Engineer: The target is endoribonuclease YbeY from a Rhodobiaceae bacterium: MNKSRSIFIKKTKEWTEHEVSFVGEVLEQTFENMLNGNELNHEISVLLTNDKEIRELNKKYRNIDKPTNVLSFSITSDAIVNELRMIGDIVISKEKILSEAKDQNKTFNDHLAHIVIHGFLHLLDFTHDSNEDSIIMETKEVELLKMIDISNPYGERV

The starting minibinder is: MTEEQRKKFREYYEIADRALMLIILYVKIYEESDDEEEKEEIEEEIRRRIRRVRIFIEKMEKILKQ

Here is the predicted structure of the unmutated complex.
């Protein structure tokens, strides 16, 4: 019934229902680890789409007329309405995940999980604008991926 | 408006703008679908975005009334 979180995932035709379910599982575990114990009702949405659609968004909001793997559209943490915290929206291109997974010798699911976690952390205002910010964000990504048995995508640290 | 109010106004506008853009994408999914259950789910998603637009437009209006 009503939980402390609501995860809404929609897809274009390129995506399967199994892939939607997998993204949902990744987000549920990420939510549990990042927002457990919070009293607000949290809402997040994901649009699983293609290069064509994400390119239009990337052009409009980033002024880059190219597809990208993920876009995150955060809603400020002080915009709470009736106990609802709308965290924001994540948009992902299947074609980019497929090509990057191939280029990096990763399974589609391992790379998809990483990109989903990456997009989620951006919604919580993690950044990689500096070396220090990148290390903090990447460390959190590795921790979250480890909890779902996915190896470090960045290689060994120290 | 104070500088703080102008910053909030712009933030609310951007939230509403992104919600409207996502509605366009959801309409495309609706138009391409042959599955009535999928269409109903997309309509619910569009309604959620319309509600978000209304919420943030109301927040913008409240700033202007101060």
């Amino acid at each position: 019934m009503n939980k402390s979180r609501s995860i809404f995932i929609k897809k274009t035709k390129e995506w399967t229902e199994h892939e939607v379910s997998f993204v949902g599982e990744v987000l549920e575990q990420t939510f549990e680890n990042m927002l457990n114990g919070n009293e607000l009702n949290h809402e997040i949405s994901v649009l699983l789409t293609n290069d064509k659609e994400i390119r239009e968004l990337n052009k409009k909001y980033r002024n880059i007329d190219k597809p990208t793997n993920v876009l995150s559209f955060s809603i400020t943490s002080d915009a709470i309405v009736n106990e609802l915290r709308m965290i924001g929206d994540i948009v992902i291109s299947k074609e980019k995940i497929l090509s990057e997974a191939k280029d990096q010798n990763k399974t589609f699911n391992d790379h998809l999980a990483h990109i989903v976690i990456h997009g989620f952390l951006h919604l919580l205002d993690f950044t990689h604008d500096s070396n220090e910010d990148s290390i903090i964000m990447e460390t959190k990504e590795v921790e979250l991926l480890k909890m779902i048995d996915i190896s470090n995508p960045y290689g060994e640290r120290v | 408006m104070t500088e703080e109010q102008r910053k909030k106004f712009r933030e609310y506008y951007e939230i509403a703008d992104r919600a409207l853009m996502l509605i366009i994408l959801y309409v495309k999914i609706y138009e391409e679908s042959d599955d009535e259950e999928e269409k109903e789910e997309i309509e619910e998603e569009i309604r959620r975005r319309i509600r978000r637009v209304r919420i943030f437009i109301e927040k913008m209006e409240k700033i202007l009334k101060q």

Analyst: All structures and binding effects here are computed by a model, not measured.

Engineer: What does the binder mutant Asp17→Asn/Leu22→Glu/Glu45→Arg do? On helix 1, Asp17 pairs with the target's Lys60 and hydrogen-bonds to Tyr61, while Leu22 rests against target Asp89. Glu45, on helix 2, makes little contact.

Analyst: Computed binding goes down sharply, and the model cannot place the binder reliably. Losing Asp17's salt bridge and putting an acid beside target Asp89 are both plausible causes.

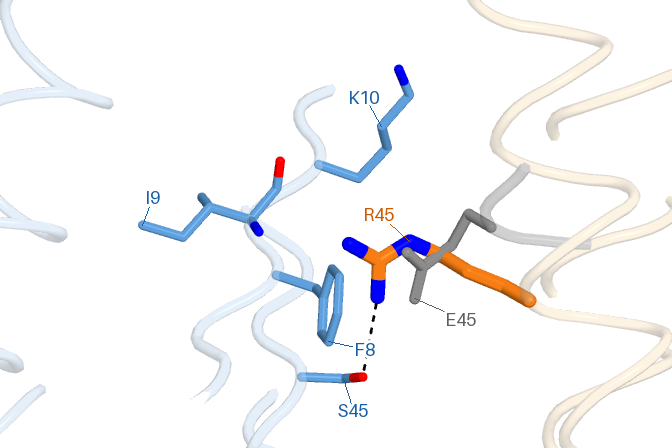
Glu45→Arg near target Phe8, Lys10 and Ser45, with the old side chain gray, the new one orange and target residues blue. Here and below, any dashes link polar atoms that lie close in one sampled model; a bond that most other predictions lack is treated as absent in the text.

Engineer: And Leu25→Arg/Glu32→Gly, on helix 1? Leu25 lies against the target's Leu47 and Leu57; Glu32 grazes its Lys13.

Analyst: It scores level with the starting design, which remains the running best. Arg25 keeps both leucine contacts and adds salt bridges to target Glu53 and Glu56, without evident benefit. Gly32 has no lasting contact.

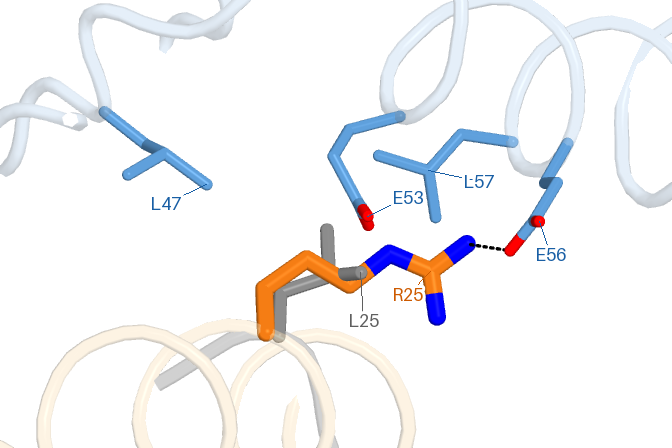
Leu25→Arg with target Leu47, Glu53, Glu56 and Leu57.

Engineer: How about Lys8→Tyr/Arg49→Asn? Lys8, on helix 1, pairs with target Asp78. Arg49, on helix 2, bonds to target Ser45 and Asp89.

Analyst: Computed binding holds steady, so neither swap is kept. Both salt bridges vanish, while binder Arg48 gains one with target Glu43. Either the lost pairs matter little or the new one compensates.

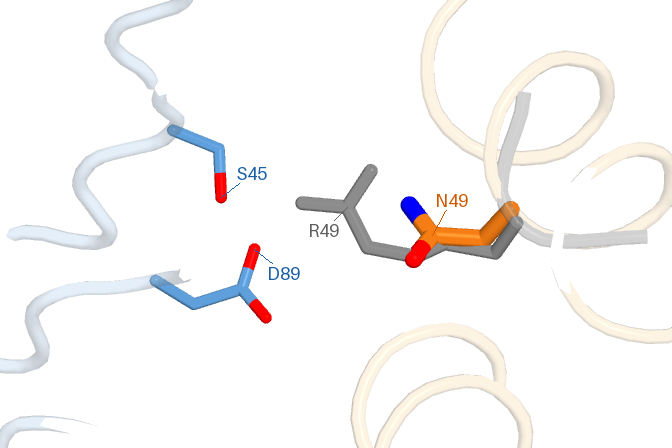
Arg49→Asn with target Ser45 and Asp89.

Engineer: Take Glu41→Tyr/Arg52→Asn, on helix 2. Glu41 brushes target Lys10, while Arg52 lies across target Ile75 and Met86 and pairs with Asp89.

Analyst: The modelled interface deteriorates badly. Tyr41 settles against Lys10, but Asn52 only skims Met86. The likelier cause is losing arginine, whose long chain and charged tip suit both the nonpolar patch and the acid.

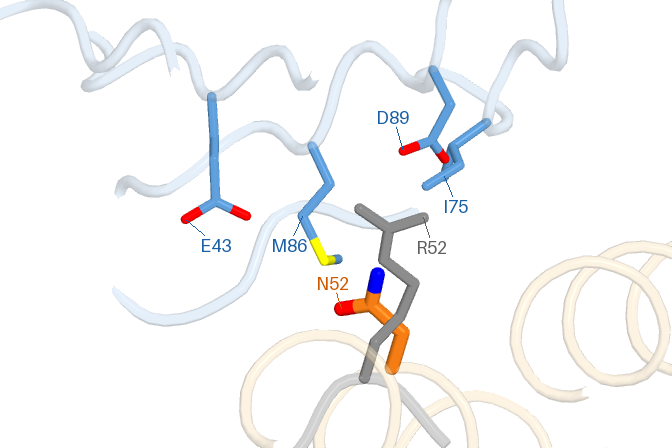
Arg52→Asn with target Glu43, Ile75, Met86 and Asp89.

Engineer: What of Glu11→Ser/Arg48→Met? Glu11, on helix 1, leans on target Thr76, and Arg48, on helix 2, on target Phe8.

Analyst: This is expected to be a weaker binder. Met48 retains Phe8 and adds target Glu43, but Ser11 hardly reaches Thr76, and binder Ile42 leaves target Lys10. Thinner packing may be the cost.

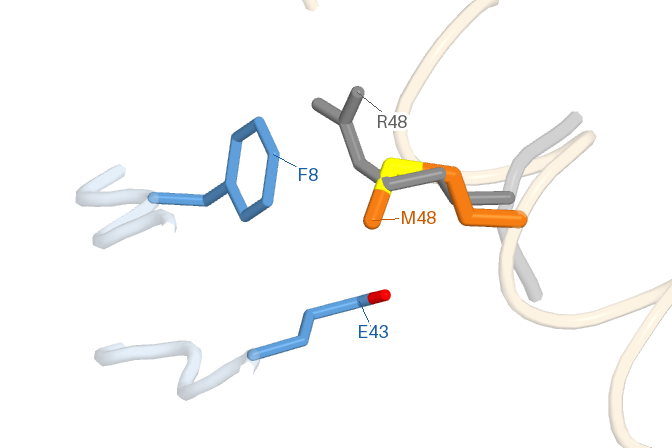
Arg48→Met with target Phe8 and Glu43.

Engineer: And Tyr26→Pro/Ile55→Val? Tyr26, on helix 1, touches target Lys10; Ile55, on helix 2, touches target Val81.

Analyst: It scores below the running best. Val55 keeps its partner, while Pro26 contacts target Leu47 instead of Lys10. Proline may distort the helix, which would fit binder Asp17 losing its salt bridge.

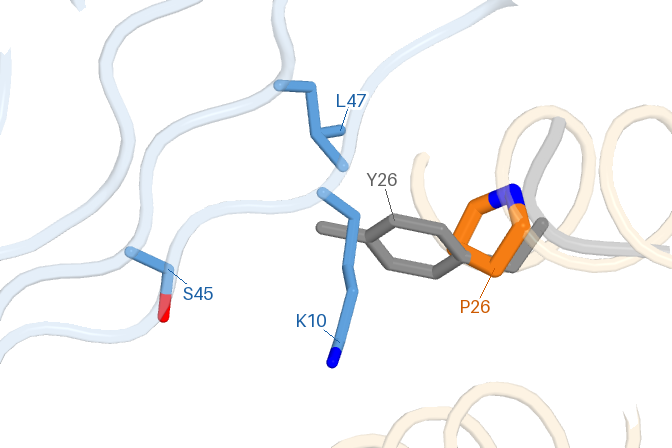
Tyr26→Pro with target Lys10, Ser45 and Leu47.

Engineer: What happens with Asp17→Val/Phe56→Met? Asp17 holds target Lys60 and Tyr61, and Phe56, on helix 2, covers target Ile75 and Ala79.

Analyst: Computed binding goes down. Val17 has no stable partner, and Met56 just grazes Ala79. Valine cannot replace aspartate's charge or side-chain hydrogen bonding, a plausible cause, though the swaps aren't separated.

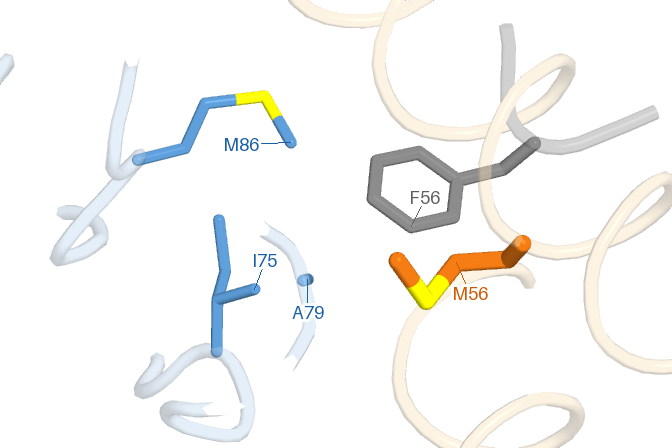
Phe56→Met with target Ile75, Ala79 and Met86.

Engineer: Consider Ile15→Leu/Leu25→Ile, on helix 1. Ile15 meets target Ile75, and Leu25 meets target Leu47 and Leu57.

Analyst: By the model, it is less likely to bind. Both positions keep their partners, but binder Glu11, Arg52 and Phe56 lose contacts along the target's loop from Ile75 to Ala79. Altered branching may disturb the fit.

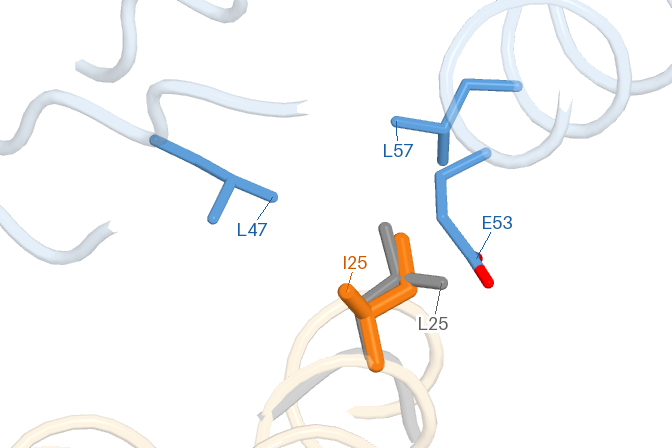
Leu25→Ile with target Leu47, Glu53 and Leu57.

Engineer: And Arg18→Tyr/Arg51→Ile? Arg18, on helix 1, lies against target Tyr61 and Phe73 and hydrogen-bonds to Ser74's backbone. Arg51, on helix 2, skims target Glu43.

Analyst: The modelled interface deteriorates. Tyr18 keeps the aromatic contacts without the hydrogen bond, and Ile51 has no steady partner. A rigid ring may fit poorly, or the charge near Glu43 may be missed.

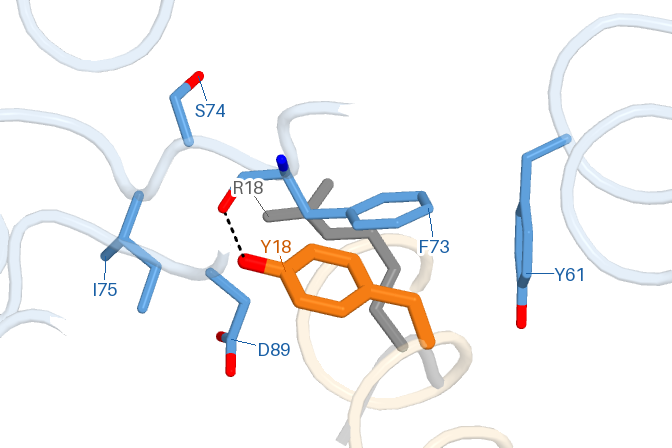
Arg18→Tyr with target Tyr61, Phe73 and Ser74.

Engineer: How does Arg18→Lys/Arg49→Gln fare? Those arginines reach target Tyr61, Phe73 and Ser74, and target Ser45 and Asp89, respectively.

Analyst: Computed binding goes up, making this the running best. Lys18 keeps both rings without the Ser74 bond, which therefore looks dispensable. Gln49 hydrogen-bonds to Asp89. Binder Leu22 gains target Phe73, and binder Tyr26 gains target Leu47, so smaller side chains may let neighbors settle closer.

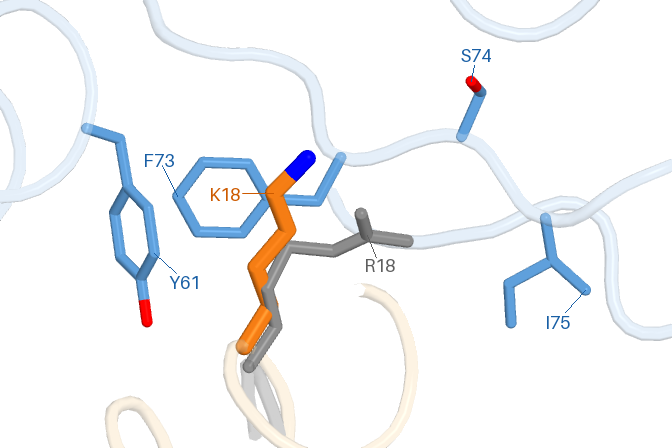
Arg18→Lys with target Tyr61, Phe73 and Ser74.

Engineer: From there, what about Lys18→Val/Arg48→Ile? Lys18 touches target Tyr61 and Phe73. Arg48 rests on target Phe8, near the like-charged Lys10.

Analyst: The model sees no real change, and the running best stays. Both new residues keep the aromatic contacts, suggesting that position 18 needs no charge. Binder Tyr12 gains target Asp78, but other packing is lost.

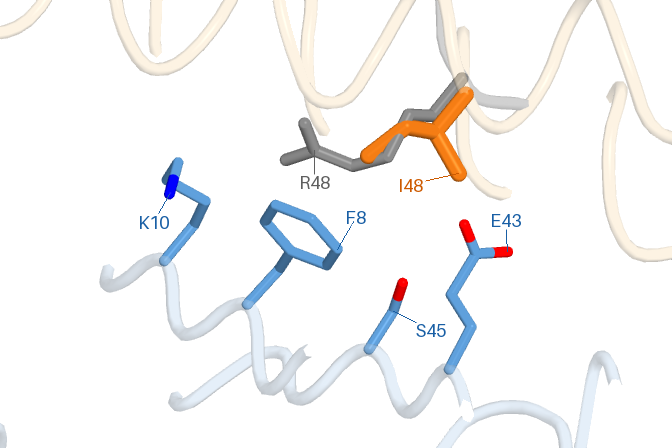
Arg48→Ile with target Phe8, Lys10 and Glu43.

Engineer: And Asp17→Ala/Arg48→Val/Gln49→Lys? Asp17 bonds to target Lys60 and Tyr61, Arg48 meets target Phe8, and Gln49 bonds to target Asp89.

Analyst: It is expected to be a much weaker binder. Lys49 bonds to target Ser45 and Asp89, but Ala17 disengages and Val48 leaves Phe8. Every Asp17 replacement has accompanied a decline, suggesting its polar contacts matter.

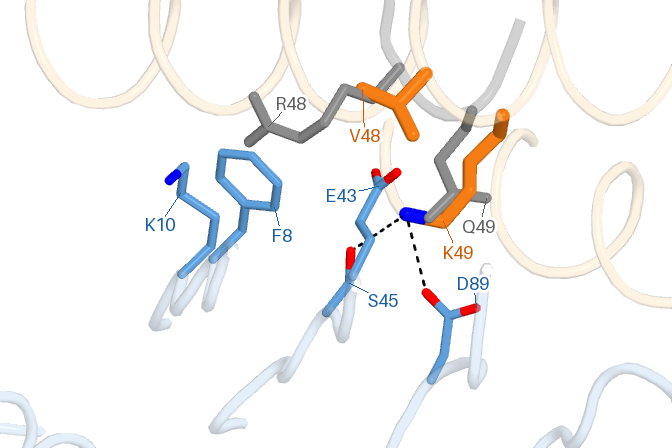
Gln49→Lys and Arg48→Val with target Phe8, Ser45 and Asp89.

Engineer: What about Lys18→Phe/Glu41→Leu/Phe56→Ala? Lys18 meets the target's Tyr61 and Phe73, Glu41 brushes its Lys10, and Phe56 now covers its Ile75, Ala79 and Met86.

Analyst: That scores far below the running best. Ala56 gives up the whole patch, probably a real cost, while Leu41 changes little. Phe18 keeps both rings and adds target Asp89, but may crowd binder Leu22, which loses target Phe73.

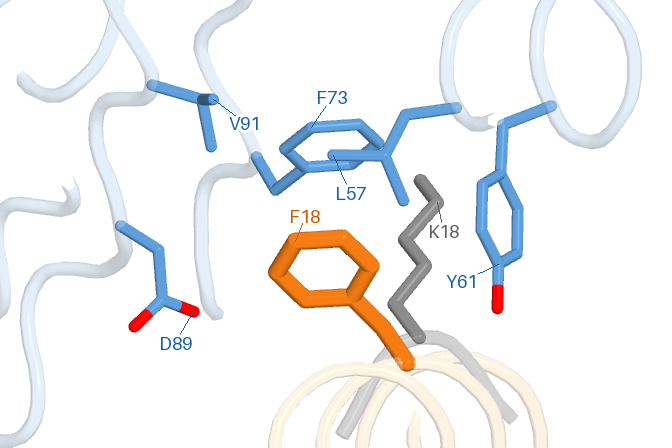
Lys18→Phe with target Tyr61, Phe73 and Asp89.

Engineer: And Tyr26→Gly/Glu38→Phe/Glu45→Asp? Tyr26 spans target Lys10 and Leu47, and Glu38 grazes target Lys11. Glu45 touches target Lys10 and bonds to Ser45, near Asp89.

Analyst: Computed binding goes down, although Phe38 meets both lysines and Asp45 pairs with Lys10. Gly26 retains almost no contact, and binder Leu25 loses Leu47. Glycine probably removes useful packing and loosens the helix.

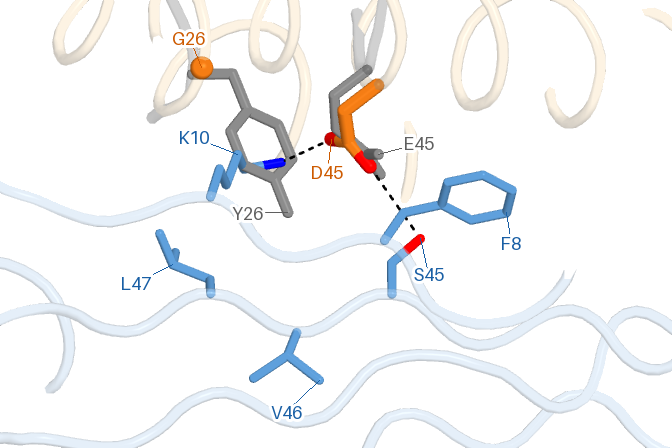
Glu45→Asp and Tyr26→Gly with target Lys10, Ser45 and Leu47.

Engineer: What comes of Lys18→Val/Phe56→Met/Lys59→Leu? Lys18 lies on the target's Tyr61 and Phe73, Phe56 on its Ile75, Ala79 and Met86, and Lys59, on helix 2, on its Ala79.

Analyst: The modelled interface improves, and this becomes the running best. Val18 keeps both rings, Met56 moves to target Thr76, and Leu59 contacts target Asp78 and Ala79. Binder Tyr12 also engages Thr76 and Asp78. A better fit around that loop may explain it, but no single swap can be credited.

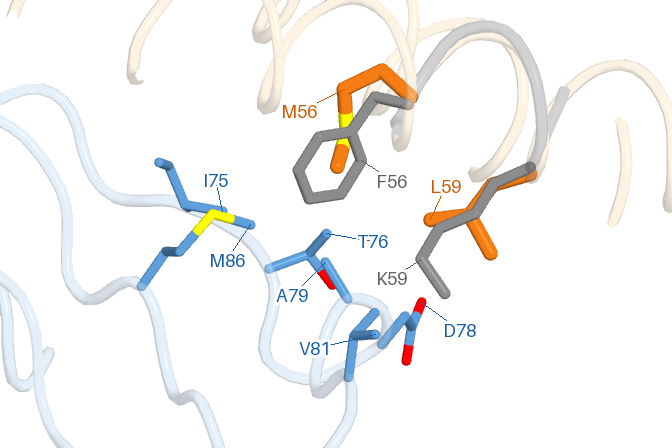
Phe56→Met and Lys59→Leu with target Thr76, Asp78 and Ala79.

Engineer: On that design, how is Arg48→Ile/Arg52→Tyr/Lys65→Asp? Arg48 meets target Phe8. Arg52 now bonds to target Glu43, Ser45 and Asp89 while covering Ile75 and Met86. Lys65 has no regular partner.

Analyst: By the model, it is far less likely to bind. Ile48 keeps Phe8, and Asp65 stays unengaged. Tyr52 preserves the packing and hydrogen-bonds to Glu43, but both salt bridges disappear, suggesting that bulk cannot replace this charge.

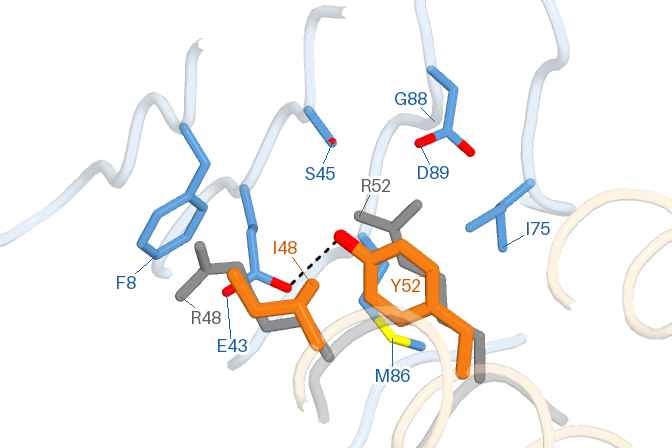
Arg52→Tyr and Arg48→Ile with target Phe8, Glu43, Met86 and Asp89.

Engineer: And Met21→Phe/Arg48→Ile? Met21, on helix 1, sits against target Leu57 and Tyr61, and Arg48 against target Phe8.

Analyst: It scores below the running best. The old packing survives and Phe21 adds target Lys60, but binder Asp17 loses its salt bridge to that lysine. The ring may be intruding, though Ile48 could contribute too.

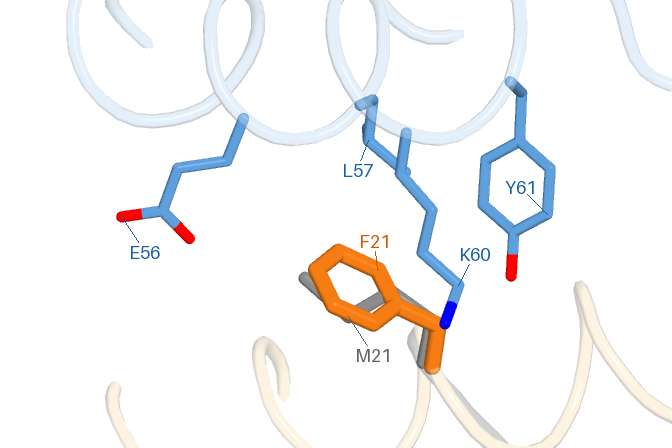
Met21→Phe with target Leu57, Lys60 and Tyr61.

Engineer: What about Arg51→Gly/Ile55→Gln? Arg51 now pairs with target Glu43, and Ile55 lies against target Ala79 and Met86.

Analyst: This is expected to be a weaker binder. Gly51 loses the salt bridge, Gln55 shifts to target Val81, and binder Tyr12 releases the loop. Glycine may destabilize helix 2, and polar glutamine probably suits this nonpolar patch poorly.

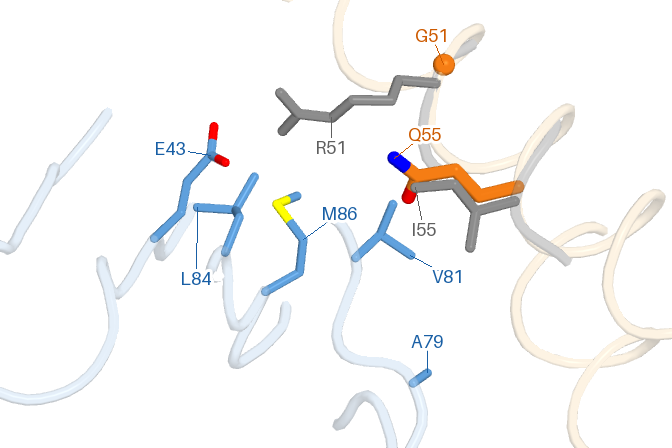
Ile55→Gln and Arg51→Gly with target Glu43, Ala79, Val81 and Met86.

Engineer: Which design is best overall?

Analyst: The one carrying Arg18→Val/Arg49→Gln/Phe56→Met/Lys59→Leu. It scores far above the start, with a confidently predicted interface: MTEEQRKKFREYYEIADVALMLIILYVKIYEESDDEEEKEEIEEEIRRQIRRVRIMIELMEKILKQ

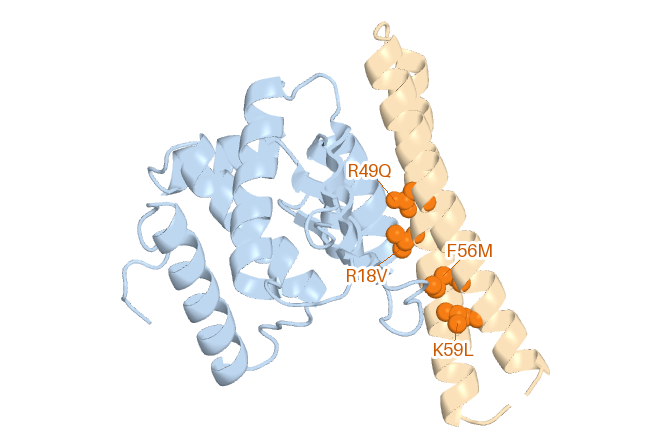
The final complex, with the target pale blue, the binder pale orange and side chains that differ from the start as orange spheres.

Engineer: So what does this target want from a binder?

Analyst: The predictions favor keeping Asp17 against target Lys60 and Tyr61, and Arg52 against target Glu43 and Asp89. Between them, they favor moderately sized nonpolar residues: Val18 on target Tyr61 and Phe73, with Met21 and Leu25 on target Leu57, and Tyr26 reaching target Lys10 and Leu47. Binder Tyr12, Ile15, Ile55, Met56 and Leu59 enclose the target's Ile75-to-Ala79 loop, and a neutral glutamine at 49 suffices beside target Asp89.

They disfavor rings at binder positions 18 and 21, alanine at 56, and proline or glycine at 26 or glycine at 51. Added salt bridges bring no assured gain. Since the swaps always come in groups, each of these preferences remains an inference.